This stretch of the DUF433 domain-containing protein from Acidimicrobiaceae bacterium, possibly one domain of a longer chain, poses a mixed chemical problem. Greasy side chains from helices and loops (leucine, isoleucine, valine, proline, phenylalanine) sit among charged arginines and glutamates and exposed polar backbone. A binder has to cover the first without leaving the second unsatisfied. Everything said here about structure or binding comes from computed predictions, not from measurements.

Target sequence: MADRWNRVTLKHMTQTVVPERECTSGVDARLCDGIYSFPQAAAIVGRGDRATPQQLRRWLAVIVSPTGGPHRIETISFLDLVSLETVRRLRDQGTSLQKVRKVLEALRVAEPTVTRPLAHRSFFTDGVGVWADFADQTEELVGRYPKQLALRDAVRVFADEIRFVDDTANAWDISPWVNIDPVVCFGAPIVRGTRIPATTIIANLAVATENEVAEWYELSVSQVRGVAEFTR

Starting binder sequence: MGRRGRRRERRRIEREKKKLKKKIFALGEEIERLAKELGVSQKFINRLKPNMKDAKQDLPLIILEWMYETLQLQLKILKEAQ

Folding the sequences together gives this model.
Amino acid sequence: MADRWNRVTLKHMTQTVVPERECTSGVDARLCDGIYSFPQAAAIVGRGDRATPQQLRRWLAVIVSPTGGPHRIETISFLDLVSLETVRRLRDQGTSLQKVRKVLEALRVAEPTVTRPLAHRSFFTDGVGVWADFADQTEELVGRYPKQLALRDAVRVFADEIRFVDDTANAWDISPWVNIDPVVCFGAPIVRGTRIPATTIIANLAVATENEVAEWYELSVSQVRGVAEFTR
Amino acid sequence: MGRRGRRRERRRIEREKKKLKKKIFALGEEIERLAKELGVSQKFINRLKPNMKDAKQDLPLIILEWMYETLQLQLKILKEAQ
């Protein structure tokens, strides 16, 4: 049964030859790192009122310069995008931005070669332990143990969405139906397993039914519905 | 709405479609120009574009604007590194 389903899945994908990833030359390497405007990042991390643009600006400043003053930042890499989502999830669990800043400082001392710790596998395995130590020193809430457990679960769930290559975030399965990969469709959210932009599906749903859009793009109704849910 | 009202509405819709097609084409030309200015390889651009095998229709303007904005940001980064 799994083999038959895999054969059906491969059949749907045989029309798409995934090009070799070539990220070794200068300009191409930069594009492979992902380049997002602030509005583009807000459309992903801030979708559905999950965060305001002002919050994203504050968080990005901490991610890129946790010990320095504000910087004028106008571009966001894919690692920055993942780092912003890590911060958003930590903030959802009640973590202050000041504490995020302290954790980043500690992680950079511990692993000085890791430029974006919040998008690195070591944070999702070992860095949560460093975080727990800081939380124990500075936080009292309805028992620190329940907060630490919720924080670990949130980080574990997010880590499962990230595809790591050489311990660094390389793509993000942001939902069961939507993927973000900086080397596909200019890093725009896509229908998972395709090169069809999520925004293309959403735009067509304004003038057509889910069944019609599914037929037009040779997708299942579940895929179309899942993309629609992604933007809420 | 009478026959003349429907014809007038149809002509309005066709003019808007023509305007949209002109915008899409112009934006596509700007994307190609920026890619050349940046020295981005054609092989890499082809990998970044939506896969036409998976799409049976024209790209919507929104994704072209996404692509254009990304290339403009890359150019800005390159200029600021000088």

The starting binder was an 82-residue minibinder that met the target mainly through helices 2 and 3. On helix 3, W66 lay against the target's Y36, Q40, I44 and P189, while L73 covered I35, S37 and T75. On helix 2, R47, L48, P50 and N51 faced the target's loops around C185 and R195. The loop before helix 2 placed V40 against V27 and L31.

Trial 1: K53N

The K53N variant showed unchanged predicted binding to the target. K53, on helix 2, had made no steady contact with the target. N53 packed against M13 and Y217 and its side chain hydrogen-bonded to the backbone of W216, while the binder's M52 and L64 both reached W5. Why these additions brought no gain is not clear from the contacts. The starting design remained the best design so far.

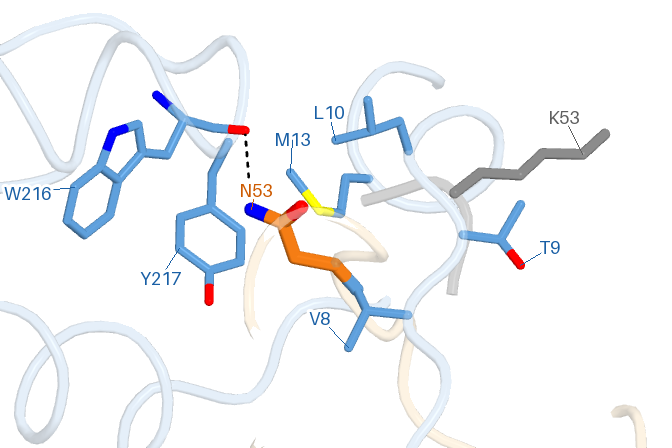
K53N, with the old side chain in gray, the new one in orange and target residues including M13, W216 and Y217 in blue; the old binder is laid onto the new pose. The close-ups each come from a single predicted structure, whose polar contacts are dashed; some don't hold up in repeat predictions, and the text doesn't count them.

Trial 2: N51Q

Benchmarked against the best design so far, the N51Q variant was predicted to rank lower for binding. N51, on helix 2, had packed against the target's R195. Q51 was not placed with confidence, so its contacts could not be read. Glutamine keeps the same polar group on a longer side chain, and the extra length may have been hard to fit here. The mutation was not carried forward.

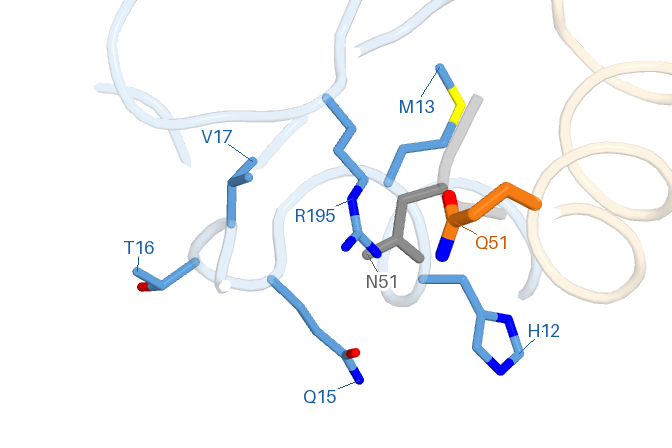
N51Q beside the target's R195, H12 and M13.

Trial 3: P50R

For the binder carrying P50R, the predicted association with the target was disfavored relative to the best design so far. P50, on helix 2, had rested against C185 and P197. The model gave no dependable position for R50. One plausible reason is charge: the mutation put a second positive group in the neighborhood of the target's R195. P50 was kept.

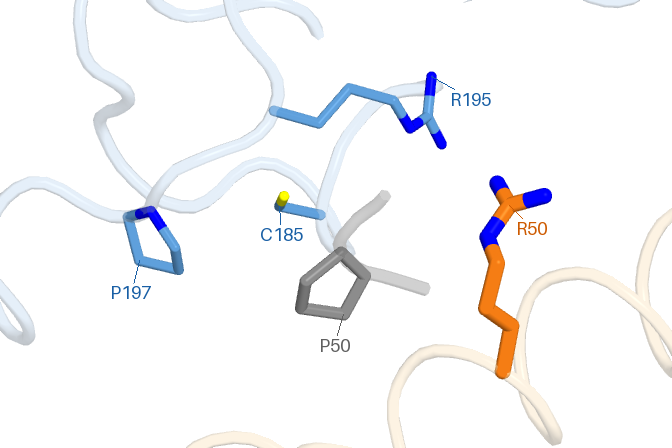
P50R near the target's C185, R195 and P197, with the variant laid onto the earlier design's pose.

Trial 4: K43Y + I62V

The K43Y + I62V variant showed unchanged predicted binding to the target. K43, at the start of helix 2, had only grazed E20 and E22; Y43 packed against P19 instead. On helix 3, V62 kept the contact with T199 that I62 had made, as might be expected from a side chain only slightly smaller and just as greasy. The binder's pose also shifted, so the two mutations could not be judged separately. Neither was carried forward.

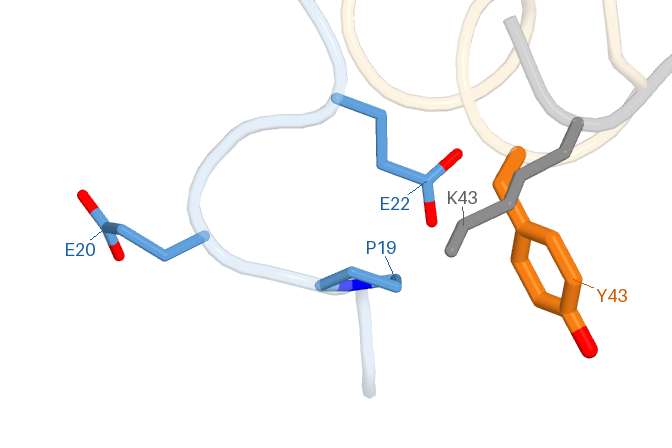
K43Y near the target's P19, E20 and E22.

Trial 5: K53L

Benchmarked against the best design so far, the K53L variant was predicted to rank equally for binding. Where K53 had no steady partner, L53 packed against Y217. Elsewhere, the binder's V40 lost its contact with V27, which may have offset the new one. The best design so far did not change.

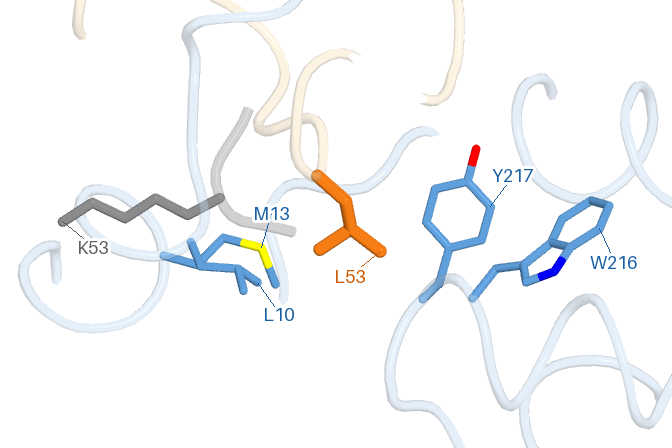
K53L near the target's L10, M13, W216 and Y217, with the old binder laid onto the new pose.

Trial 6: T70A

For the binder carrying T70A, the predicted association with the target was on par with the best design so far. T70, in the middle of helix 3, had packed against F186. The smaller A70 made only slight contact with F186 and I35. That loss seemed to cost little, perhaps because W66, M67 and L71 also covered F186. T70 stayed in place.

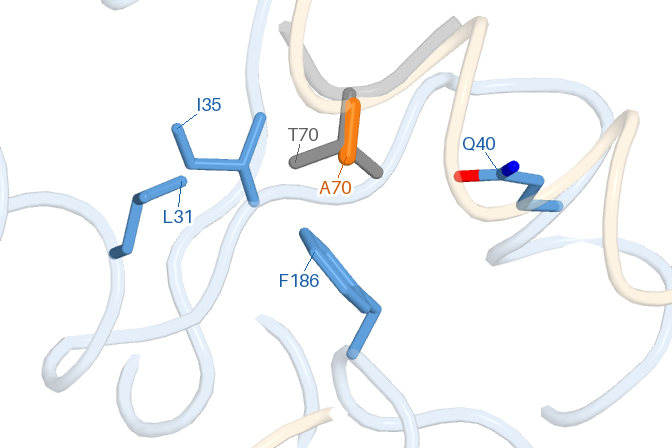
T70A near the target's L31, I35, Q40 and F186.

Trial 7: R47Q

The R47Q variant showed improved predicted binding to the target. R47, on helix 2, had used its side chain to hydrogen-bond to the backbone of E20, and its own backbone had bonded to R195. Q47 instead directed its side chain to the backbone of V183 and C185, and the binder's L73 gained a contact with Y36. A likely reason is that glutamine is uncharged but still polar, which suits exposed backbone close to the target's own R195. R47Q was carried forward as the new best design so far.

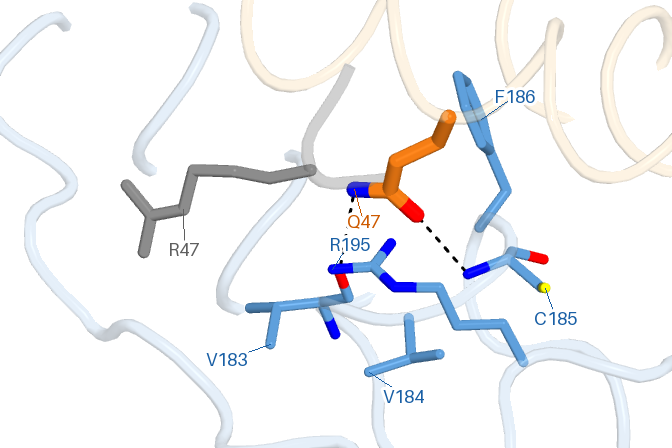
R47Q near the target's V183, C185 and R195, with the old binder laid onto the new pose.

Trial 8: L73H + E80W

Benchmarked against the best design so far, the L73H + E80W variant was predicted to rank much lower for binding. L73, on helix 3, had packed against I35, Y36, S37 and T75. E80, further along that helix, had sat close to the target's E74, a pairing of like charges. Neither H73 nor W80 was placed with confidence. Histidine is more polar than leucine, so it probably suited this greasy patch less well, but the share owed to each mutation is unknown. Both were dropped.

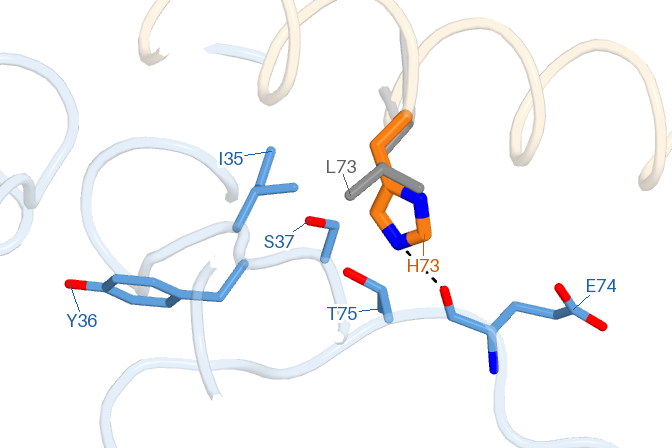
L73H near the target's I35, Y36, S37 and T75.

Trial 9: A55G + I63D

For the binder carrying A55G + I63D, the predicted association with the target was favored over the best design so far. A55, on helix 2, had barely met Y217, and G55 had no steady contact. On helix 3, I63 had packed against P197; D63 kept that contact, added T200, and hydrogen-bonded to both T199 and T200. The pose shifted too. E80 formed a salt bridge with R30, while V40 lost L31, S41 lost its hydrogen bond to D28, and L73 lost T75. The polar D63 probably suited the two threonines, though the mutations were never separated. Both were carried forward.

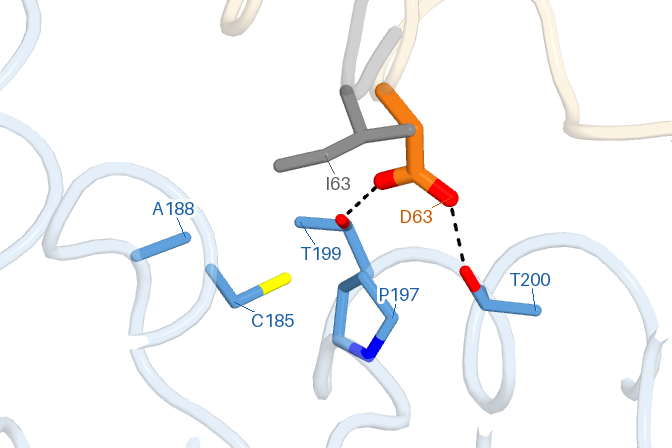
I63D near the target's P197, T199 and T200.

Trial 10: W66F

The W66F variant showed reduced predicted binding to the target. W66 had packed against Y36, Q40, I44, A188 and P189, with its side chain hydrogen-bonded to the backbone of F186. F66 held on to Y36, Q40, A188 and the backbone hydrogen bond to Q40, and it packed against F186. It lost I44, P189 and the side-chain hydrogen bond. Phenylalanine is smaller and has no polar group, which probably explains the drop. W66 was retained.

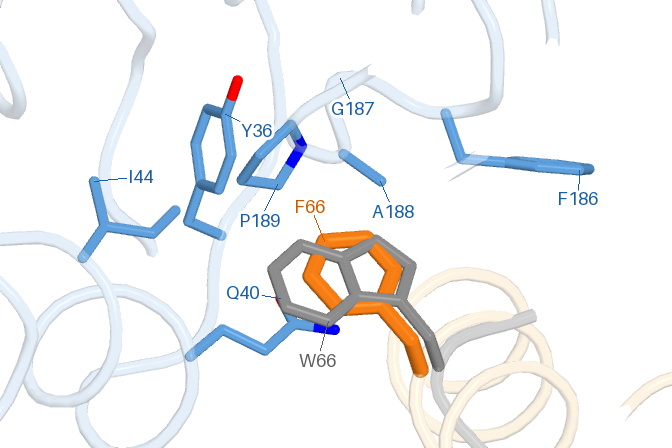
W66F among the target's Y36, Q40, I44, F186 and P189.

Trial 11: P50A

Benchmarked against the best design so far, the P50A variant was predicted to rank much higher for binding. P50 had by then only grazed F186, and A50 only grazed R195. The other changes were mixed. V40 exchanged V27 for L31, the backbone of S41 hydrogen-bonded to D28, and K43 packed against C32, but Q47 lost its hydrogen bond to the backbone of E20. These contacts do not account for so large a gain. P50A was carried forward as the new best design so far.

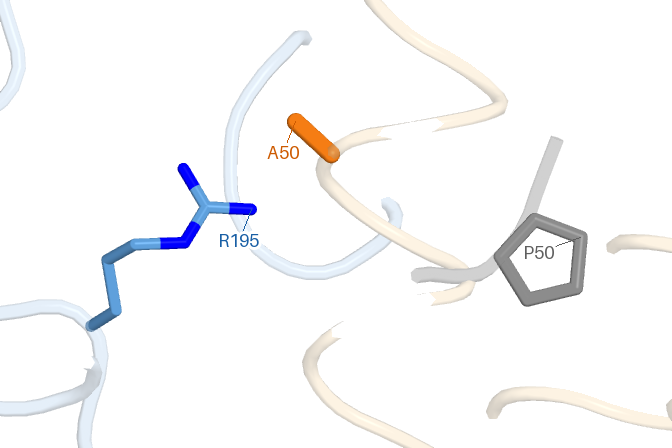
P50A beside the target's R195, with the old binder laid onto the new pose.

Trial 12: E69N

For the binder carrying E69N, the predicted association with the target was on par with the best design so far. E69, on helix 3, had hydrogen-bonded to S37 and packed against S37 and Q40. The shorter N69 made only slight contact with Q40. On this prediction, the E69 contacts added little. E69 was left as it was.

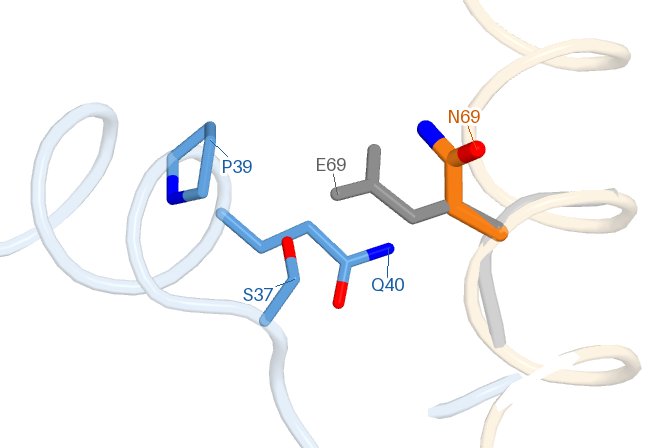
E69N near the target's S37, P39 and Q40.

Trial 13: A81L

The A81L variant showed unchanged predicted binding to the target. A81, near the end of helix 3, had packed against V27, and the larger L81 did the same. The binder's L59 also picked up W5. With the main partner unchanged, a similar prediction is unsurprising. The mutation was not adopted.

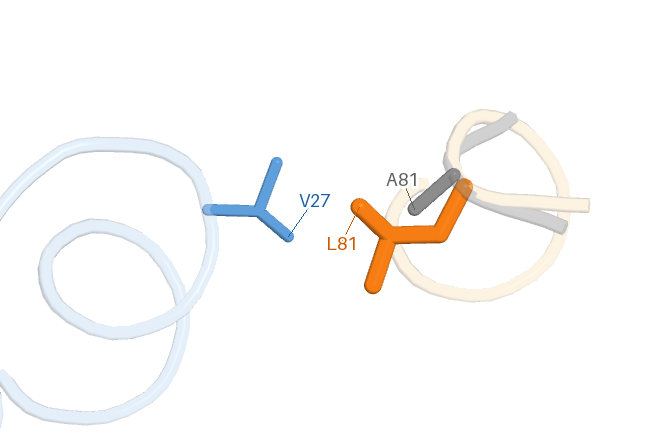
A81L against the target's V27.

Trial 14: K43Y

Benchmarked against the best design so far, the K43Y variant was predicted to rank equally for binding. K43 now packed against E20 and C32. Y43 gave up E20, kept C32 and added E22, C23 and V183. Tyrosine gave up the lysine's positive charge beside the target's glutamates, which may have cancelled the benefit of wider packing. K43 stayed.

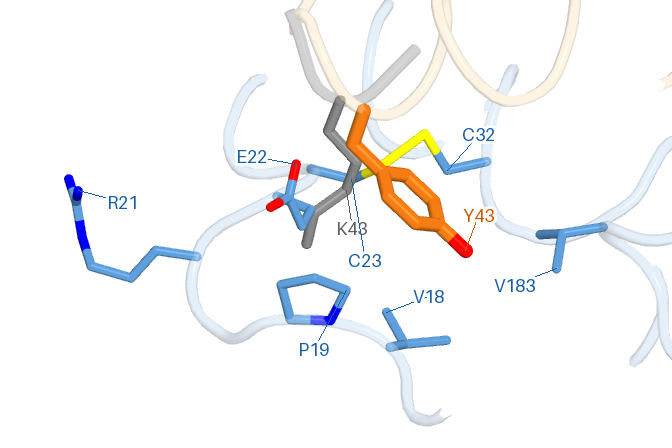
K43Y near the target's E22, C23, C32 and V183.

Trial 15: K43R

For the binder carrying K43R, the predicted association with the target was on par with the best design so far. R43 kept the packing against C32 but lost E20. The positive charge was preserved, which fits the small effect. The best design so far was unchanged.

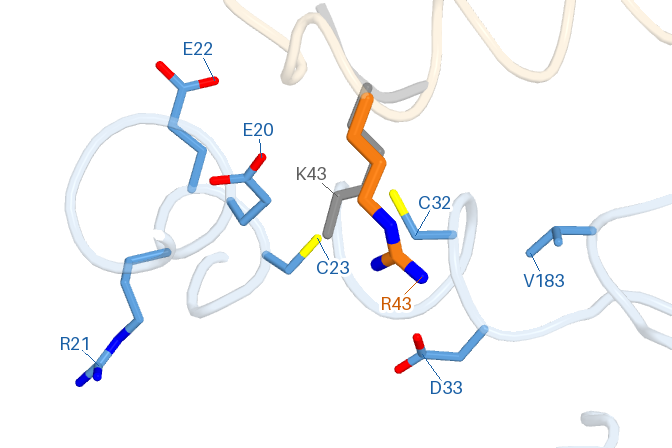
K43R near the target's E20, E22 and C32.

Trial 16: A50Q + D54N

The A50Q + D54N variant showed unchanged predicted binding to the target. Both positions are on helix 2, facing R195. Q50 packed against R195, which A50 had only grazed. D54 had held R195 in a salt bridge; N54 instead hydrogen-bonded to its backbone. L48 also gained F186, and N51 gained a hydrogen bond to the backbone of V183. The new contacts may have made up for the lost charge pair. Neither mutation was carried forward.

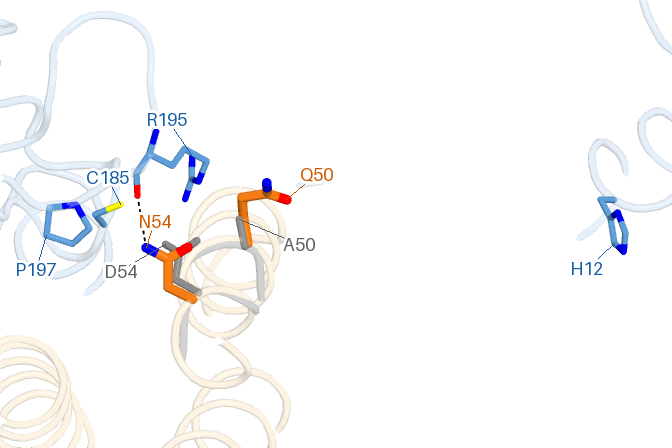
A50Q and D54N near the target's C185, R195 and P197.

Trial 17: L73F + Q74R

Benchmarked against the best design so far, the L73F + Q74R variant was predicted to rank lower for binding. L73 had packed against I35, Y36 and S37; F73 kept I35 and S37 but exchanged Y36 for T75. R74 kept L31 and added I35. On helix 2, N51 lost its packing on C185 and its hydrogen bond to R195, though N51 and D54 gained hydrogen bonds to the backbone of F186 and C185 respectively. The bulkier phenylalanine may have fitted less well, but the paired mutations leave that open. Neither was kept.

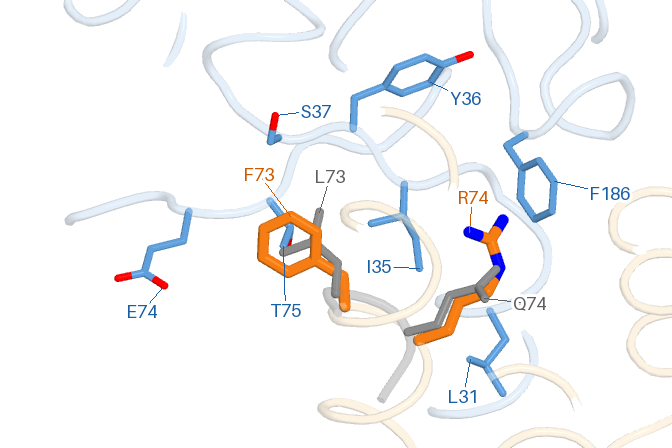
L73F and Q74R near the target's L31, I35, Y36, S37 and T75.

The overall best

The best design overall was the one reached in trial 11, carrying R47Q, A55G, I63D and P50A. It was predicted to bind far better than the starting design, with a confidently modelled interface.

Final binder sequence: MGRRGRRRERRRIEREKKKLKKKIFALGEEIERLAKELGVSQKFINQLKANMKDGKQDLPLIDLEWMYETLQLQLKILKEAQ

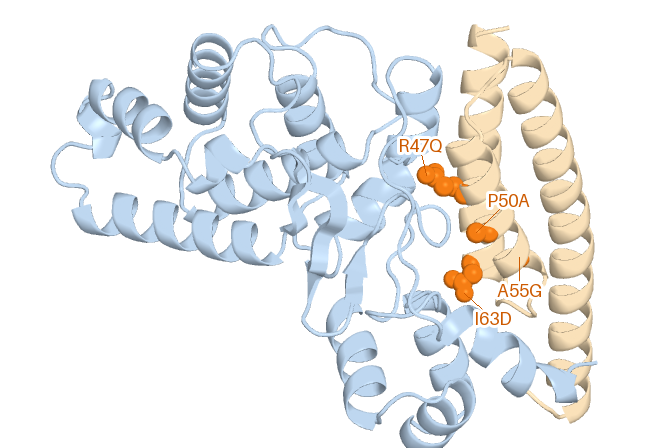
The whole final complex, with the target in pale blue, the binder in pale orange and the side chains that differ from the start as orange spheres.

What this target wants from a binder

The predictions favor a large aromatic side chain with a polar group at position 66, where tryptophan fills the pocket formed by Y36, Q40, I44 and P189 and also reaches the backbone of F186. Position 73 appears to want leucine against I35, Y36 and S37; histidine and phenylalanine both fared worse, though each was tried alongside another mutation.

On helix 2, the predictions favor an uncharged polar residue at 47 over arginine, and asparagine over the longer glutamine at 51. Position 50 favors alanine over proline and is best kept free of positive charge near R195. Glutamine was tolerated there alongside D54N, so size alone is not the rule. Aspartate at 63 looks well suited to T199 and T200, although its benefit was never separated from that of A55G.

Positions 43, 53, 69, 70 and 81 tolerated the changes tried, so they offer room for other needs. New contacts at such sites did not reliably improve the prediction. The main things to avoid are trimming the tryptophan, replacing L73, and adding positive charge beside R195.